Target, a phosphoglycerate mutase family protein from Anaeroglobus geminatus: MRHGKADADNGGKDEDRRLSLRGVTDAAGMAKVIKKHMNARRPVIYASSFARAVDTARAVASELGCLPVKESSDLSTGDLNSFYCRVLRQETENDIICIGHTPYLEAWLHTWTGSVLRFSRAGVALVEYDPYDGPVGKGELIMYVQPAVLSLLRGCF

Starting design, a 63-residue minibinder: MRVEREGDKLYARNRAGERYASSQEVNRRLARVMRERPEFEPAFLLIEREDGGYVVLFLARRR

The site centers on target strand E140–Q146, flanked by loop residues G114–L117 and a helix bearing A148, V149 and L152. The binder pairs its third strand with the target strand and sets its first helix alongside. Residues belong to the binder unless marked as the target's. All structures and binding changes here come from computation, and no measurement confirms them.

## Variant 1

Problem: Strand residue L46 rests against target H37 and M143. True or false: relative to the starting design, L46M is predicted to favor binding.

Solution: False; predicted binding is essentially unaffected. Methionine keeps both contacts and adds target F157, but one flexible hydrophobic side chain apparently serves as well as the other.

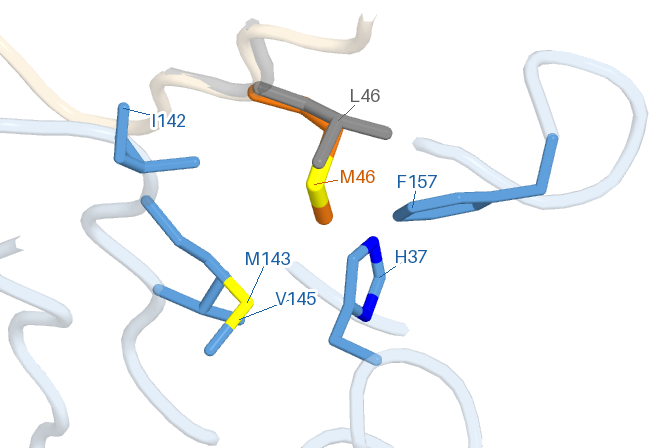
L46M near target H37, M143 and F157, with the old side chain gray, the new one orange and target residues blue. Each close-up shows one of several predicted models, with close polar atoms joined by dashes; the discussion ignores those that don't recur across predictions.

## Variant 2

Problem: Strand residue A43 only grazes target Y144, Q146 and V149. Is A43V predicted to bind more strongly than the starting design?

Solution: No, about equally. Valine contacts target Q146 and V149 and forms a backbone hydrogen bond with Q146. S23 and Q24 lose contacts with target E140, perhaps offsetting the gain.

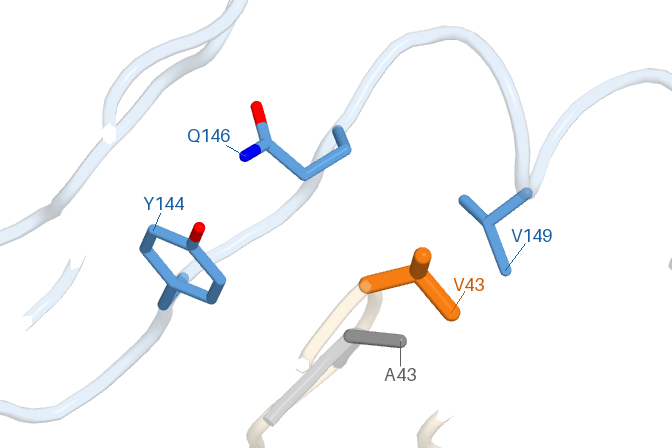
A43V beside target Y144, Q146 and V149.

## Variant 3

Problem: N27 hydrogen-bonds to target L141's backbone, F44 touches target V145, L153 and F157, L45 touches target L141 and pairs with Y144, and L59 skims target L153. Does N27H + F44L + L45E + L59S leave the target bound more firmly in the model?

Solution: No, far less firmly, and no reliable pose emerges. Placing a charge at hydrophobic position 45 may hurt, but the four substitutions cannot be separated.

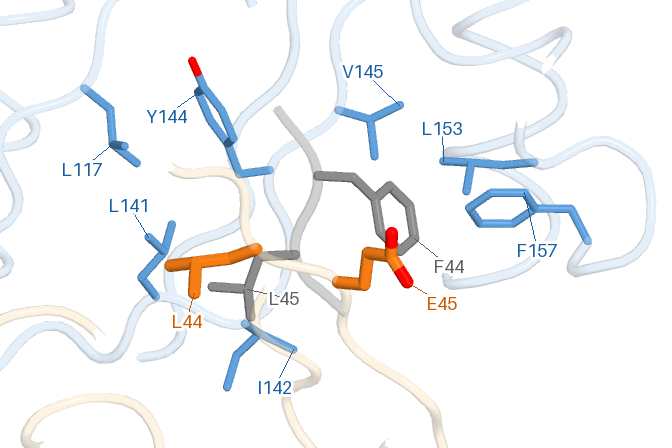
F44L + L45E laid onto the earlier pose, near target L141, Y144, V145 and F157.

## Variant 4

Problem: F44 and L45 sit as before, L46 touches target H37 and M143, and I47 pairs with target I142. Explain what F44R + L45Y + L46F + I47L does to predicted binding.

Solution: It impairs it. The pose shifts: L47 inherits L45's partners, F46 meets target V145, V149 and L153, Y45 meets target Y144 and Q146, and R44 reaches target A148. The strand seems to slide by two residues, possibly keeping arginine off a hydrophobic patch.

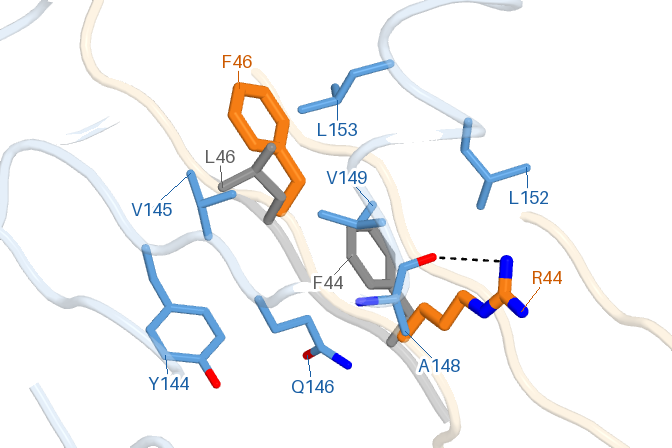
F44R + L46F near target V145, A148, V149 and L153, with the old binder laid onto the new pose.

## Variant 5

Problem: K9, on the second strand, hardly reaches target L152, and A43 grazes target Y144, Q146 and V149. What would you expect from K9F + A43W?

Solution: Expect stronger binding; this becomes the best design so far. F9 meets target L152, while W43 covers target A148, V149 and L152 and pairs with Q146. R49 gains a salt bridge to target E140 as S23 and Q24 lose their hydrogen bonds to it. Covering the hydrophobic helix probably helps, though neither substitution is isolated.

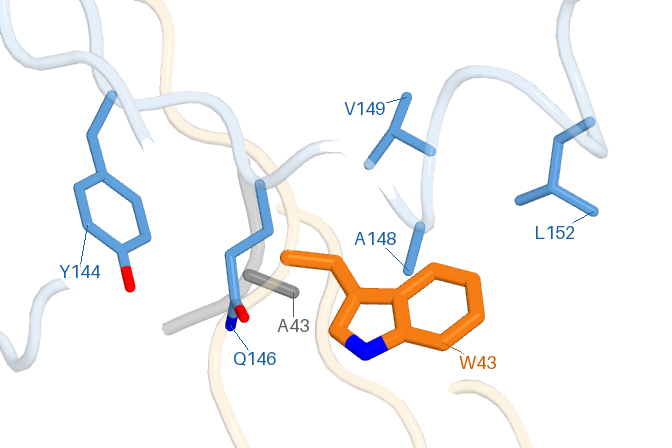
A43W beside target Q146, A148, V149 and L152.

## Variant 6

Problem: F44 now touches target V145 and V149, and L46 touches target M143. True or false: F44D + L46K is predicted to favor binding over the best design so far.

Solution: False; it is predicted to disfavor binding heavily, with no dependable pose. Burying charges against these nonpolar partners would likely cost too much lost hydration.

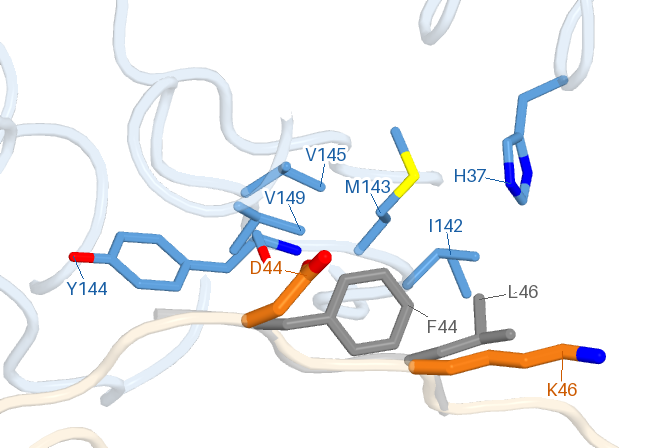
F44D + L46K laid onto the earlier pose, near target M143, V145 and V149.

## Variant 7

Problem: Helix residue N27 now touches and hydrogen-bonds to target S115. Is N27V a stronger predicted binder than the best design so far?

Solution: Yes, much stronger, and it is carried forward. Valine nestles against target S115 and L141, and S23 gains a hydrogen bond to target L141's backbone. A compact nonpolar group seems to suit this spot better than an amide.

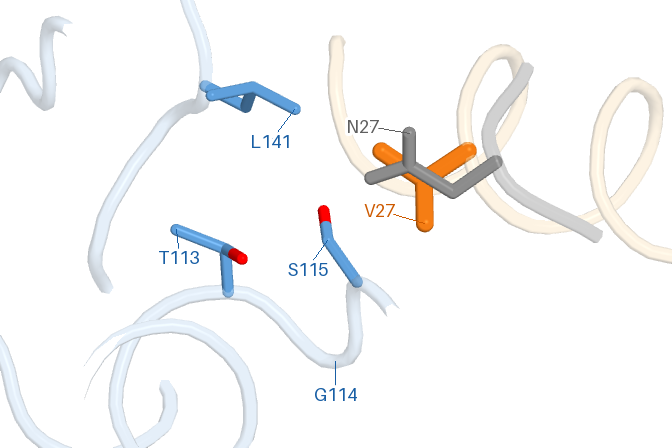
N27V beside target G114, S115 and L141.

## Variant 8

Problem: L45 leans on target L141 and pairs with target Y144. Does L45S leave the modelled target bound more firmly than the best design so far does?

Solution: No, less firmly. The backbone bond survives, but the L141 contact goes, as does I47's packing against target I142. Despite new contacts elsewhere, serine is probably too small and polar to cover this face of the strand.

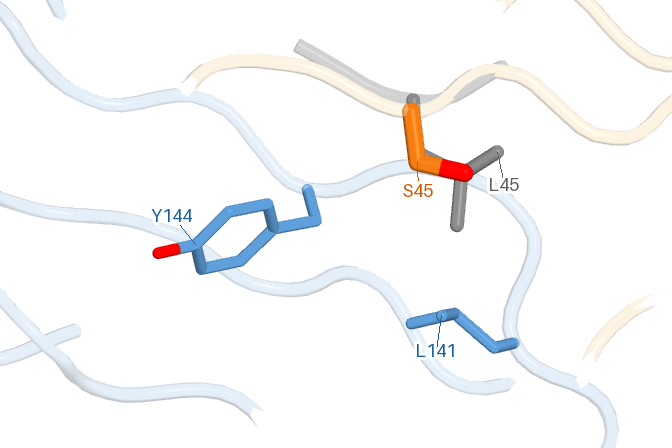
L45S beside target L141 and Y144.

## Variant 9

Problem: S23 touches target E140 and hydrogen-bonds to L141's backbone; P42 touches target L117 and hydrogen-bonds through its backbone to Q146. Explain what S23V + P42R does to predicted binding.

Solution: It impairs it severely, leaving no credible pose. Losing serine's hydroxyl, replacing a rigid ring with a long charged side chain, or both could be responsible.

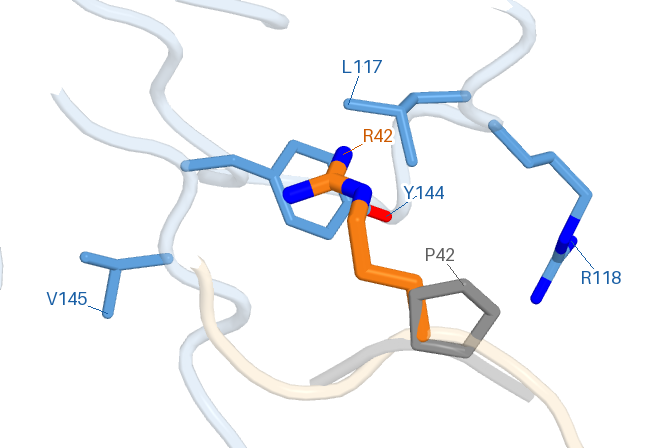
P42R laid onto the earlier pose, near target L117, R118 and Y144.

## Variant 10

Problem: W43 covers target A148, V149 and L152 and pairs with Q146. What would you expect from W43L?

Solution: Expect roughly unchanged binding, so W43 stays for now. Leucine keeps only the backbone bond, suggesting that the large ring is dispensable.

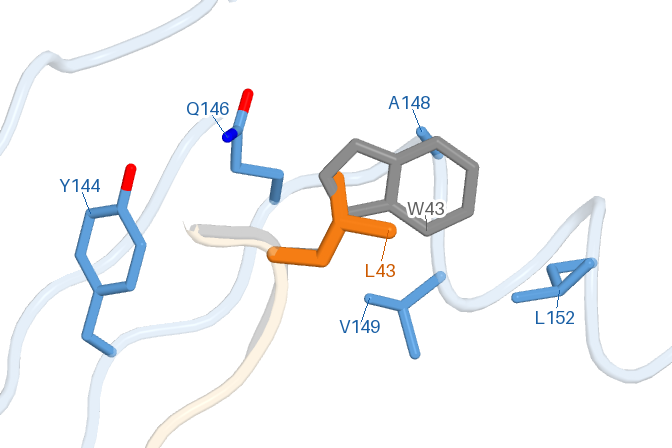
W43L beside target Q146, A148, V149 and L152.

## Variant 11

Problem: F44 touches target V145, and R49 forms a salt bridge with target E140. True or false: F44P + R49Y is predicted to favor binding over the best design so far.

Solution: False; predicted binding falls sharply, and the pose is unresolved. Proline lacks a backbone NH and may distort the pairing strand, while tyrosine cannot form the salt bridge. Their shares are unknown.

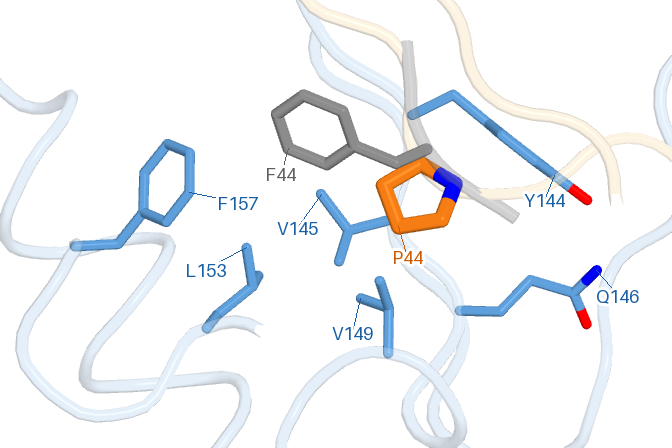
F44P laid onto the earlier pose, near target V145, V149 and F157.

## Variant 12

Problem: S23 contacts target E140 and L141, W43 covers the target helix and pairs with Q146, and L30 and F58 make no lasting target contact. Is S23T + L30V + W43L + F58L predicted to bind more strongly than the best design so far?

Solution: Yes, and all four are kept. T23 touches target E140, L43 keeps its bond to target Q146, V27 gains target G114, and A31 gains target V116. The R49 salt bridge disappears, along with L45's packing on target L141 and I47's on I142. The helix may sit better against the loop, but the contacts do not clearly explain the gain.

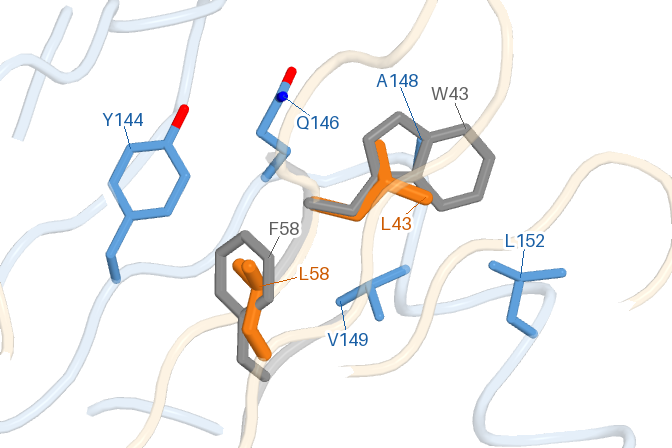
W43L + F58L, with target Q146, A148, V149 and L152.

## Variant 13

Problem: L43 touches and pairs with target Q146. Does L43E leave the modelled target bound more firmly than the best design so far does?

Solution: No, about as firmly, so L43 remains. Glutamate keeps the backbone bond and touches target V149, while F44 gains target V149 and F157. Position 43 is probably exposed enough to tolerate charge.

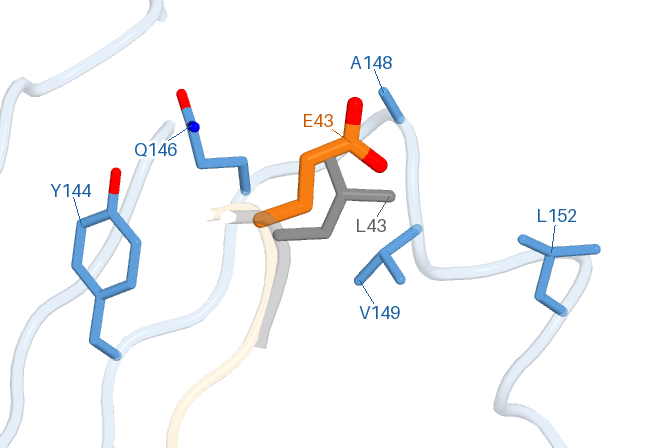
L43E beside target Q146 and V149.

## Variant 14

Problem: F9 touches target L152, L43 and L45 pair with target Q146 and Y144, and L46 touches target M143. Explain what F9Q + L43F + L45E + L46P does to predicted binding.

Solution: It impairs it greatly, and no trustworthy pose results. A charge at 45 and a mid-strand proline are plausible causes, though neither is tested alone.

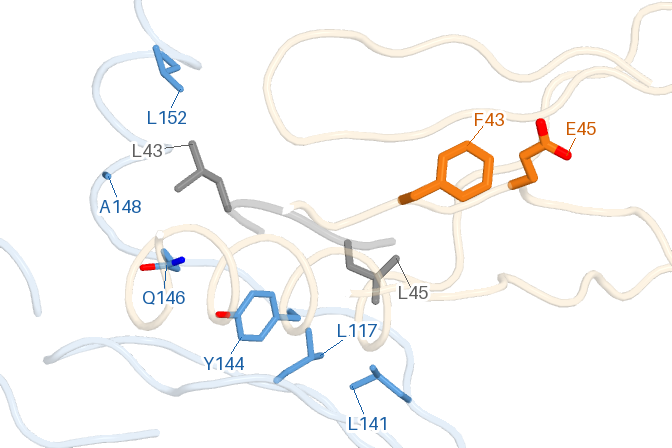
L45E + L43F laid onto the earlier pose, near target L141, Y144 and Q146.

## Variant 15

Problem: P42 sits against target L117 and Y144, its backbone hydrogen-bonded to Q146. What would you expect from P42G?

Solution: Expect far weaker binding, with no convincing pose. Glycine removes the ring's packing surface and probably loosens this end of the strand.

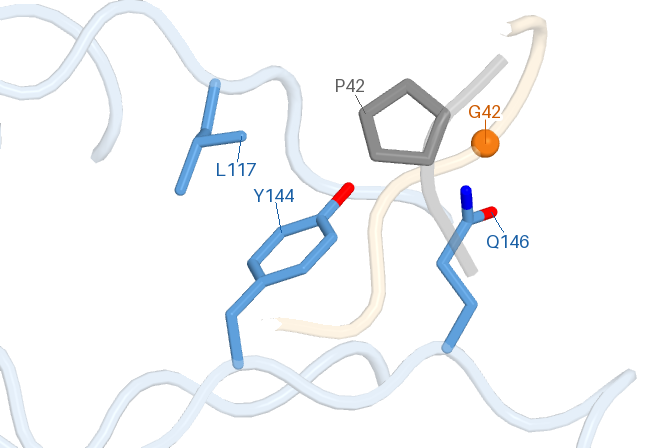
P42G laid onto the earlier pose, near target L117, Y144 and Q146.

## Variant 16

Problem: V27 fits against target G114, S115 and L141. True or false: V27H is predicted to favor binding over the best design so far.

Solution: False; it is predicted to disfavor binding strongly. Histidine keeps target L141 and hydrogen-bonds to T113's backbone, but Q24, A31 and I47 lose contacts with target G139, V116 and L141, respectively. The larger, polar ring likely displaces the helix.

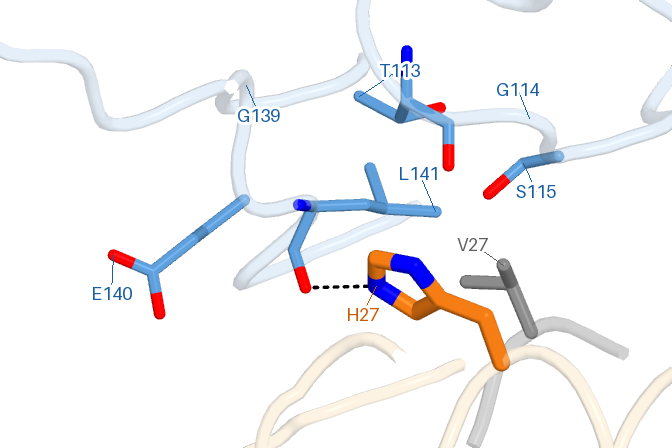
V27H beside target T113, G114, S115 and L141.

## What the predictions favor

The best design overall is variant 12: MRVEREGDFLYARNRAGERYASTQEVVRRVARVMRERPEFEPLFLLIEREDGGYVVLLLARRR

It carries K9F + S23T + N27V + L30V + A43L + F58L, has a confidently modelled interface, and is predicted to bind far better than the start.

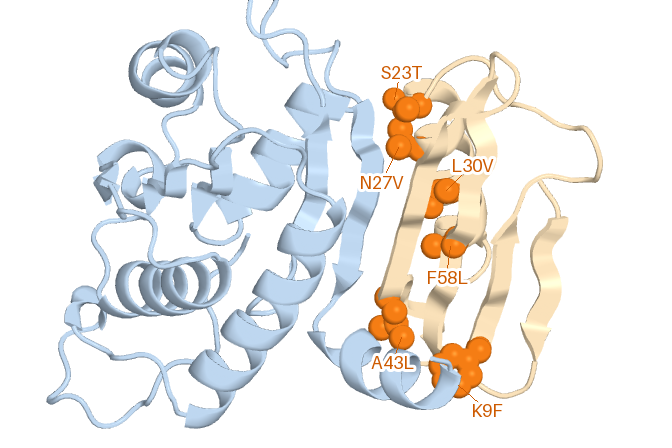
The final complex, with the target pale blue, the binder pale orange and side chains that differ from the start as orange spheres.

The predictions favor an intact strand whose positions 43, 45 and 47 pair with target Q146, Y144 and I142. The clearest side-chain preferences are proline at 42 against target L117 and Y144, leucine over serine at 45, and compact, nonpolar valine at 27 against target G114, S115 and L141.

Hydrophobic residues at 44 and 46 appear to suit target V145 and M143, with leucine or methionine serving at 46. F9 covers target L152, though its own contribution is not isolated. Position 43 is permissive, accepting even glutamate.

Avoid glycine at 42 and asparagine or histidine at 27. Charges at 44–46 and prolines at 44 or 46 also look unfavorable, although that evidence comes only from combined substitutions.